Interviewer: The target is the epsilon chain of bacterial ATP synthase, with this sequence: MALNVELVSPTQQVWSGQAVMVSARTTDGDLGILPGHTPLFGVLVDGAVSIKGVDGTTKEFNVQGGFLSVSNNRVSILTESVN

The starting design is a 94-residue minibinder: SEEDVYFSEEEQELIEKFKEEFKKEGGGIDPEMYEFLKSVLKKKKRSFSEETLYRWIKVILNYDFPEETRKHMIRILLLMLIILKELEEEEKKQ

A model of the two together, with the target as the first chain:
């Protein structure tokens, strides 16, 4: 079982795929999202979003602002910018 | 804000389709989610400007997303736009 993850900026789709974990920093604290996670909406603070793909590799993105939404194993991350 | 992000006629039709689907689903908004988003939008200025919301919508319409993901993201963004307009109207009624 895996997460379906999309990371989006105002100019492009930054990452899309299946993951076993997503971690991010929100105004309410740091999150670790695994398959089966309950519905969640979080406001992102500047920091790292880490995506561990189903192939075992990890991608890390430095994001600024935005939000993260989790529903039915889908993780949607909409950020103002990525570097 | 709308004037800073151009949508083609095809994109505009898709946006109106999502708006109509939102209304048909009861137009219902989880009151808890609505109040949470409203509080966020009052406090968060630059990250949640109308321009940024429209730019996210444009990306979501133009990239190949699973249908459920696209619907989910567009629904949240449209709700945020509705709330931003309501907040502007509340300020005008002073």

What site does it cover?

Designer: Mostly a face of strands. The target's Val8, Phe41, Val43, Phe67 and Leu78 offer hydrophobic surface, bordered by polar residues such as Glu6, Gln13 and Arg74. The binder meets it with helices 2, 3 and 4 and their connecting loops. Nothing here is measured: the structures are predicted, and each effect is judged by how the prediction scores the interface.

Interviewer: Each variant makes one replacement in the binder and is compared with the reference, the best design so far. What does p.Lys44Tyr do in helix 2?

Designer: It gives a predicted gain and becomes the reference. The lysine only grazes the target's Thr27 and Val43, whereas the tyrosine ring rests against both. That closer fit may help, though the contacts alone don't establish the cause.

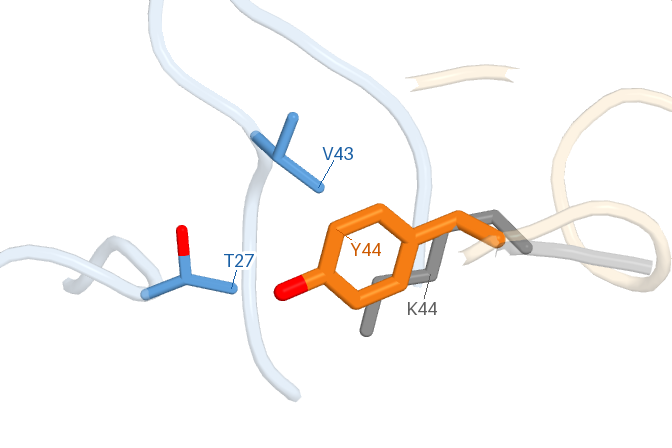
The p.Lys44Tyr replacement beside target Thr27 and Val43, with the old side chain gray, the new one orange and target residues blue. Dashes in these pictures mark polar contacts in a single prediction; the text counts only contacts that most of the models share.

Interviewer: What about p.Thr69Ser, in helix 4?

Designer: The calculation favors it, so it is carried forward alongside Tyr44. Threonine hydrogen-bonds to the target's Arg74; serine keeps that bond and adds one to Glu6. Nearby, binder His72 gains contact with Arg74, and binder Met73 with Glu6 and Val8. Dropping the methyl group may let this stretch of helix settle closer.

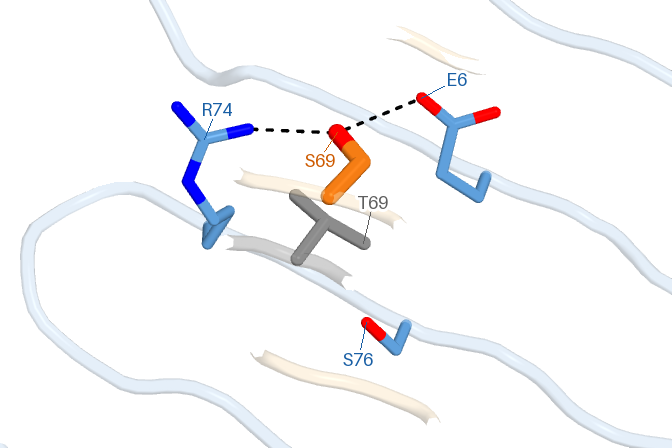
The p.Thr69Ser replacement with target Glu6, Arg74 and Ser76.

Interviewer: And p.Tyr63Ser, in the loop after helix 3?

Designer: The score is about level, and the reference stands. Tyrosine lies against the target's Gln12 and Gln13 and hydrogen-bonds to the Thr11 backbone, while serine just brushes Gln13. Binder Val59 and Asp64 pick up contacts with Gln13, which may compensate.

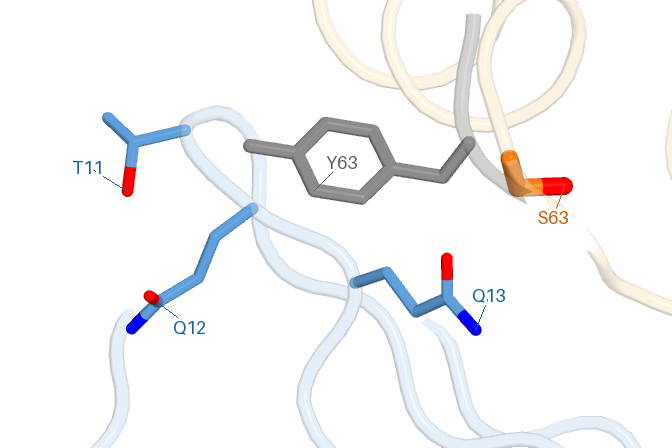
The p.Tyr63Ser replacement with target Thr11, Gln12 and Gln13.

Interviewer: How does p.Glu68Tyr fare in helix 4?

Designer: It is inferior by the score. In the reference, glutamate only skims the target's Arg74. Tyrosine packs against that arginine, but binder His72 loses its own contact there. Giving up a negative charge near a positive one may outweigh the added packing.

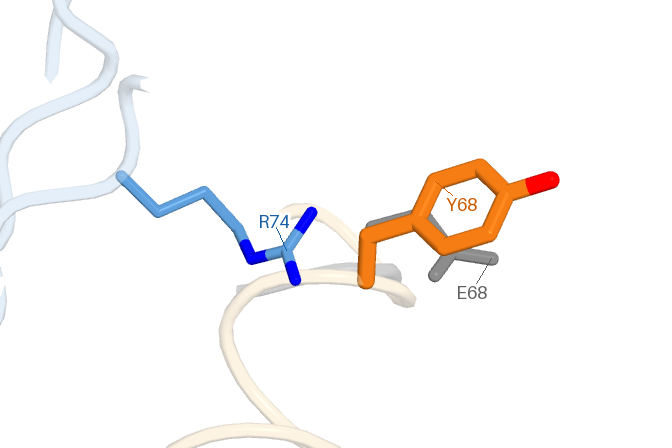
The p.Glu68Tyr replacement with target Arg74.

Interviewer: What happens with p.Val59Arg, in helix 3?

Designer: A large predicted loss. Valine nestles among the target's Val8, Pro10, Thr11 and Gln12, and with arginine the model cannot place the binder confidently. A long, charged side chain probably doesn't fit this compact spot.

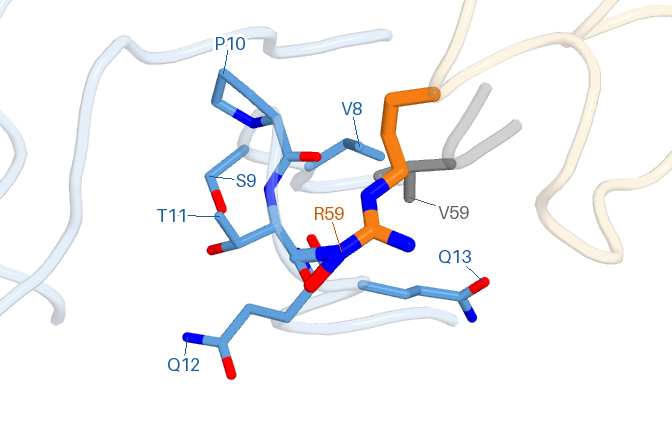
The p.Val59Arg replacement with the target stretch from Val8 to Gln13.

Interviewer: And p.Phe48Glu, in the loop after helix 2?

Designer: That is disfavored by the calculation. Phenylalanine covers the target's Val43, Gly66 and Phe67, whereas glutamate finds no stable contact. Other packing rearranges too, with binder Ile76 and Leu77 both leaving Phe67. A carboxylate seems a poor substitute for a ring on such a nonpolar patch.

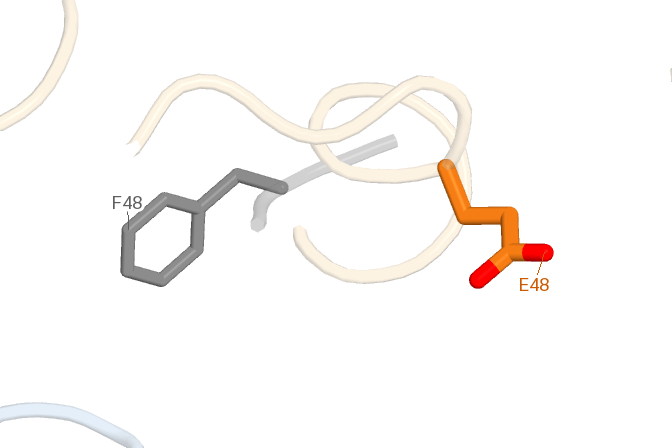
The p.Phe48Glu replacement, with the old binder overlaid on the new pose and no target residue near enough to draw.

Interviewer: Back at position 44, what does p.Tyr44Asn do?

Designer: It makes no clear predicted difference, so tyrosine stays. In the current reference, the tyrosine hydrogen-bonds to the target's Thr27 and packs against it and Val43; asparagine hardly reaches Val43. The ring's contacts therefore don't explain the earlier gain well. Removing lysine may be what matters.

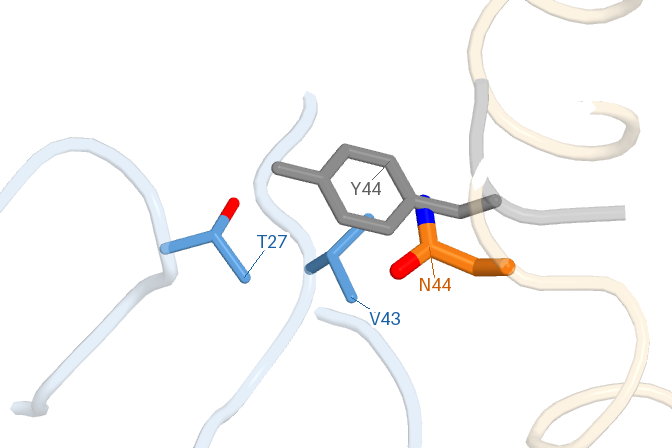
The p.Tyr44Asn replacement with target Thr27 and Val43.

Interviewer: What about p.Leu77Phe, in helix 4?

Designer: It is far inferior by the score. Leucine sits on the target's Phe67 and Leu78. Phenylalanine meets Phe41 and Phe67 instead, and the whole pose shifts. Some contacts form, but binder Tyr44 loses Val43, Phe48 loses Gly66 and Arg55 loses Pro10. The ring appears too bulky for the original arrangement.

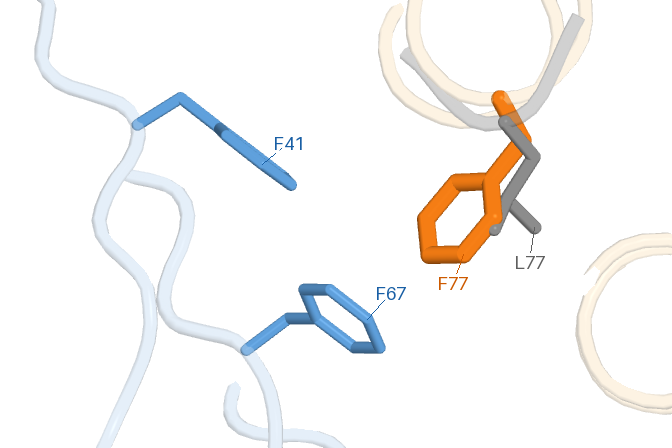
The p.Leu77Phe replacement with target Phe41 and Phe67, the old binder overlaid on the new pose.

Interviewer: And p.His72Phe, in the same helix?

Designer: The calculation strongly disfavors it. Histidine lies against the target's Ser69, Ser71 and Arg74 and hydrogen-bonds to Ser76. With phenylalanine, no reliable pose emerges. Its ring lacks nitrogens for hydrogen bonding, which probably matters in such polar surroundings.

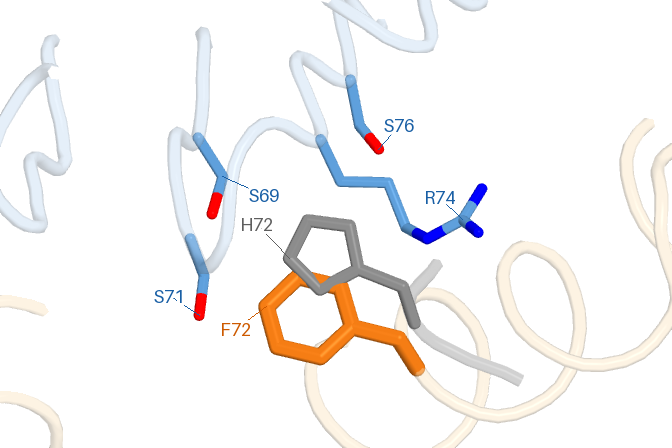
The p.His72Phe variant overlaid on the earlier design's pose, with target Ser69, Ser71, Arg74 and Ser76.

Interviewer: How does p.Ile76Val compare, a turn further along?

Designer: It is essentially neutral by the score and isn't kept. Both side chains touch the target's Phe67, so the shorter branched residue seems to supply enough hydrophobic contact.

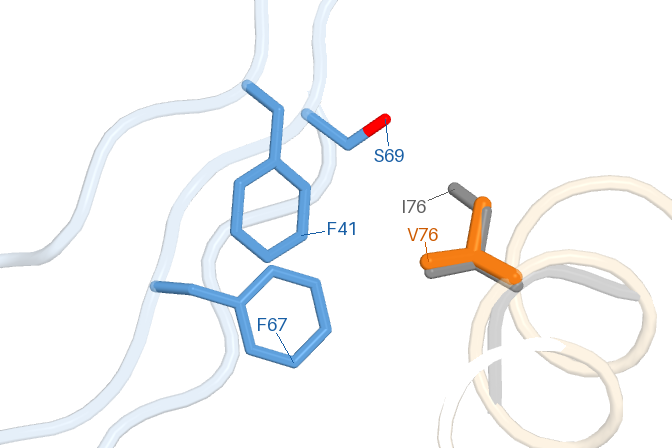
The p.Ile76Val replacement with target Phe41, Phe67 and Ser69.

Interviewer: What does p.Leu77Trp do?

Designer: It brings a large predicted loss. Leucine's packing on the target's Phe67 and Leu78 disappears, and tryptophan makes no lasting contact in its place. Binder Trp56 also loses Ser9, and Met73 loses Leu78. As with phenylalanine, the likely problem is too little room for an aromatic ring.

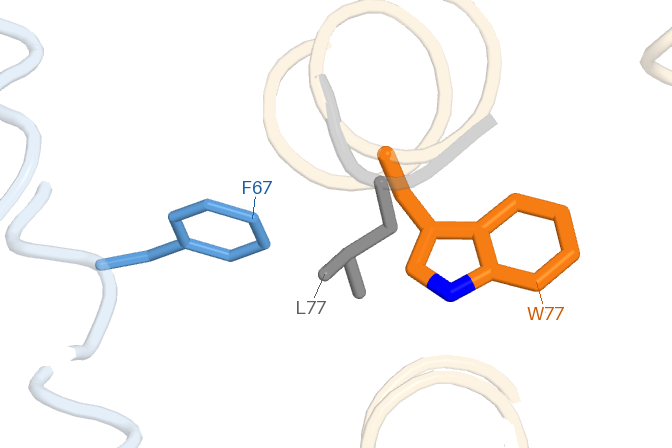
The p.Leu77Trp replacement with target Phe67, the old binder overlaid on the new pose.

Interviewer: And p.Ser69Glu, at the binder's position 69?

Designer: The calculation has no real preference, so serine remains. Its hydrogen bonds to the target's Glu6 and Arg74 give way to a salt bridge with Arg74, and binder Glu68 forms one as well. But the new glutamate also sits close to the negative Glu6, so attraction and repulsion may cancel.

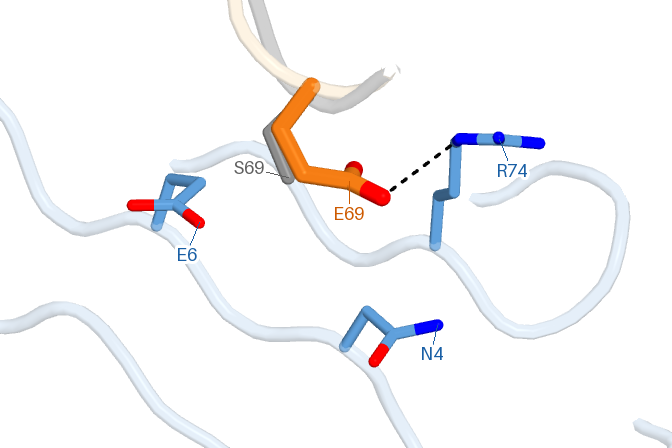
The p.Ser69Glu replacement with target Asn4, Glu6 and Arg74.

Interviewer: What about p.Ile60Glu, in helix 3?

Designer: It is heavily disfavored by the calculation. Isoleucine makes only slight contact with the target's Val8 and Leu78, yet with glutamate the model finds no convincing pose. Those contacts alone don't explain so large an effect. A charge may be buried beside hydrophobic residues, or the binder's own packing may suffer.

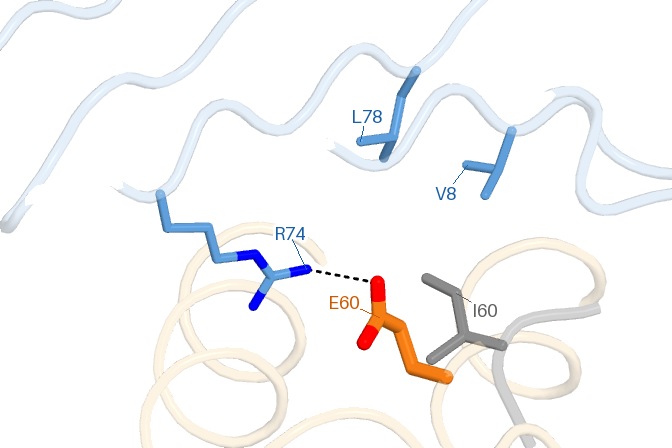
The p.Ile60Glu replacement with target Val8, Arg74 and Leu78.

Interviewer: How does p.Met73Arg fare in helix 4?

Designer: The predicted loss is large. Methionine stretches across the target's Glu6, Val8, Ser76 and Leu78, while the arginine variant has no dependable placement. Even with Glu6 nearby, a charged tip probably sits badly against the valine and leucine.

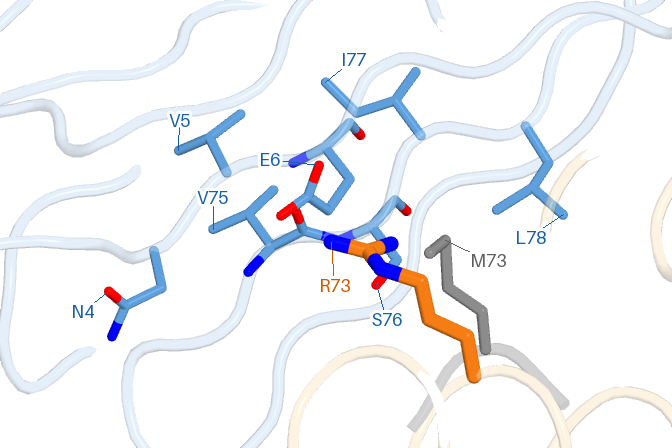
The p.Met73Arg variant overlaid on the earlier design's pose, with target residues including Glu6, Ser76 and Leu78.

Interviewer: And p.Met73Asn?

Designer: That is inferior by the score. Asparagine hydrogen-bonds to the target's Ser76 but gives up methionine's broad packing. Binder Asp64 also loses its backbone hydrogen bond to Gln13, and binder Ser69 its bond to Arg74. One new polar contact apparently cannot make up for all that.

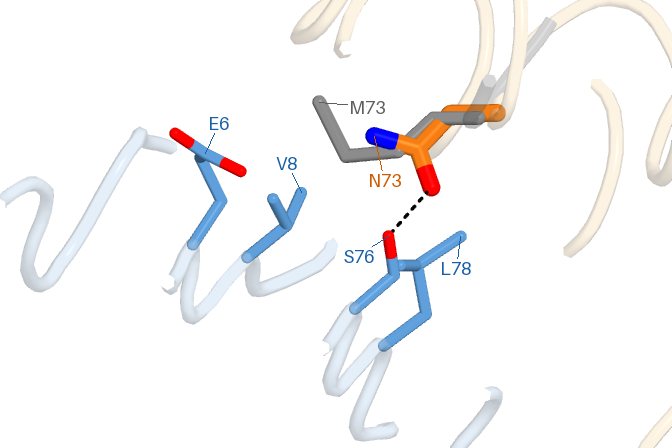
The p.Met73Asn replacement with target Glu6, Val8, Ser76 and Leu78.

Interviewer: What happens with p.Leu77Ile?

Designer: The score is roughly unchanged, and leucine stays. Isoleucine keeps contact with the target's Leu78, though not with Phe67. Set beside the two aromatic variants, this suggests that size matters more here than the exact branching.

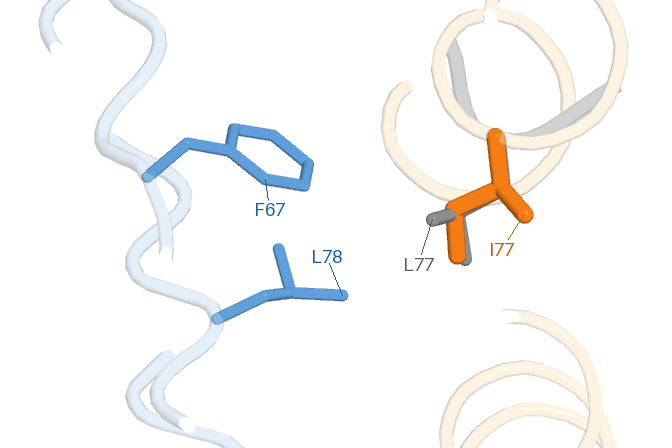
The p.Leu77Ile replacement with target Phe67 and Leu78.

Interviewer: And p.Met73Leu?

Designer: The calculation disfavors it. Leucine retains the target's Ser76 and Leu78 but misses Glu6 and Val8. Binder Trp56, Val59 and Tyr63 each lose a contact along the target stretch from Ser9 to Thr11. Hydrophobicity alone seems insufficient; methionine's flexible, unbranched reach probably counts too.

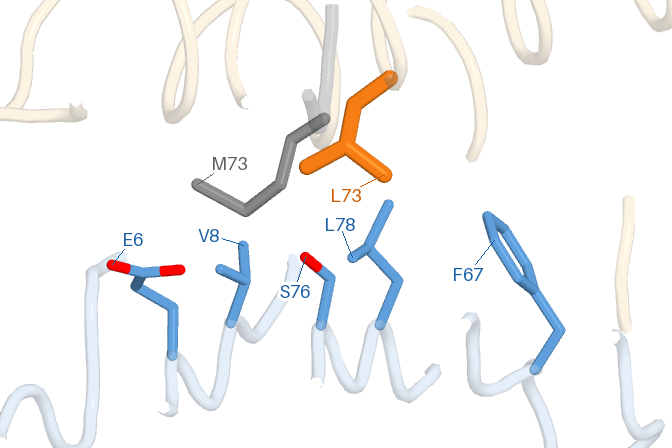
The p.Met73Leu replacement with target Glu6, Val8, Phe67, Ser76 and Leu78.

Interviewer: What does p.Arg55Met do in helix 3?

Designer: There is neither a clear predicted gain nor a loss, so the reference holds. Both residues lean on the target's Pro10, suggesting that this contact uses the side chain's nonpolar length and doesn't need its charge.

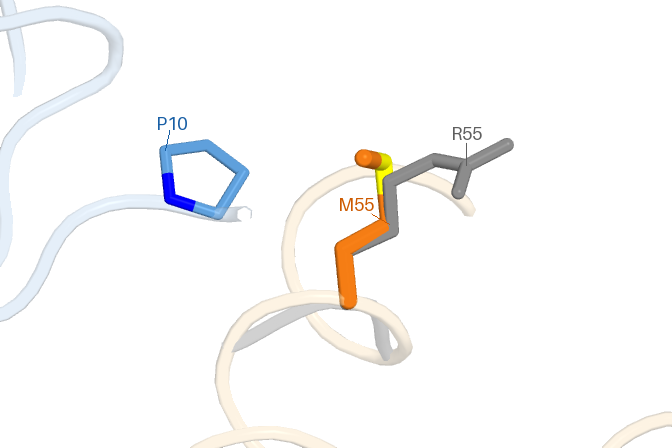
The p.Arg55Met replacement with target Pro10.

Interviewer: And p.Glu68Asn?

Designer: It gives a predicted loss. Glutamate and asparagine both make only glancing contact with the target's Arg74, so the contacts don't account for it. Since tyrosine is also disfavored here, the missing negative charge is a plausible common cause.

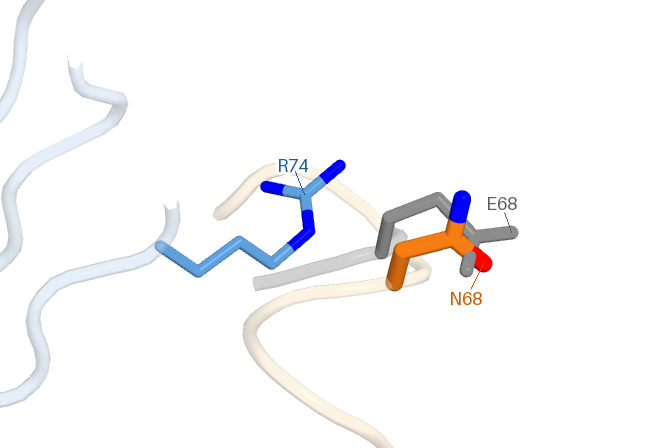
The p.Glu68Asn replacement with target Arg74.

Interviewer: Which design comes out best overall?

Designer: The one combining p.Lys44Tyr and p.Thr69Ser. It is far superior to the start by the score, and its interface is predicted with confidence. Its sequence is: SEEDVYFSEEEQELIEKFKEEFKKEGGGIDPEMYEFLKSVLKKYKRSFSEETLYRWIKVILNYDFPEESRKHMIRILLLMLIILKELEEEEKKQ

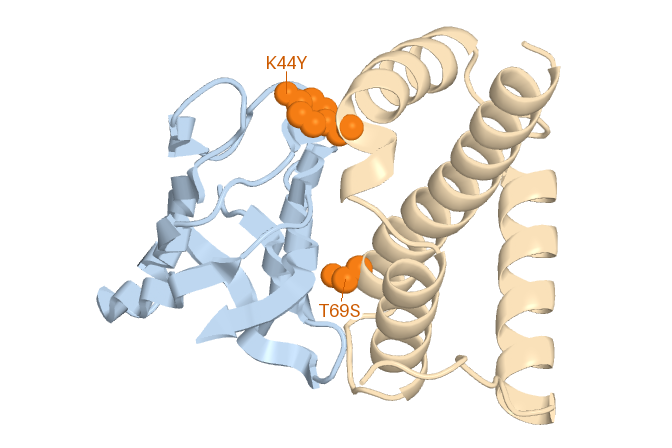
The whole final complex, with the target pale blue, the binder pale orange and the side chains changed by p.Lys44Tyr and p.Thr69Ser as orange spheres.

Interviewer: So what does this target want from a binder?

Designer: The predictions favor closely fitted hydrophobic side chains over the target's Val8, Val43, Phe67 and Leu78. On the binder, that means phenylalanine at 48, valine at 59, isoleucine at 60, methionine at 73, and leucine or isoleucine at 77. Binder Trp56 makes extensive contacts, including a hydrogen bond to the target's Thr79 backbone, but no variant tests it.

At the polar edge around the target's Arg74, they favor binder Glu68 and His72, with serine or glutamate over threonine at 69. Tyrosine or asparagine suits position 44 better than lysine, and positions 55, 63 and 76 each tolerate the one alternative tried.

They argue against charges at binder positions 48, 59, 60 and 73, shorter side chains at 73, aromatic rings at 77, and giving up either the polar ring at 72 or the negative charge at 68.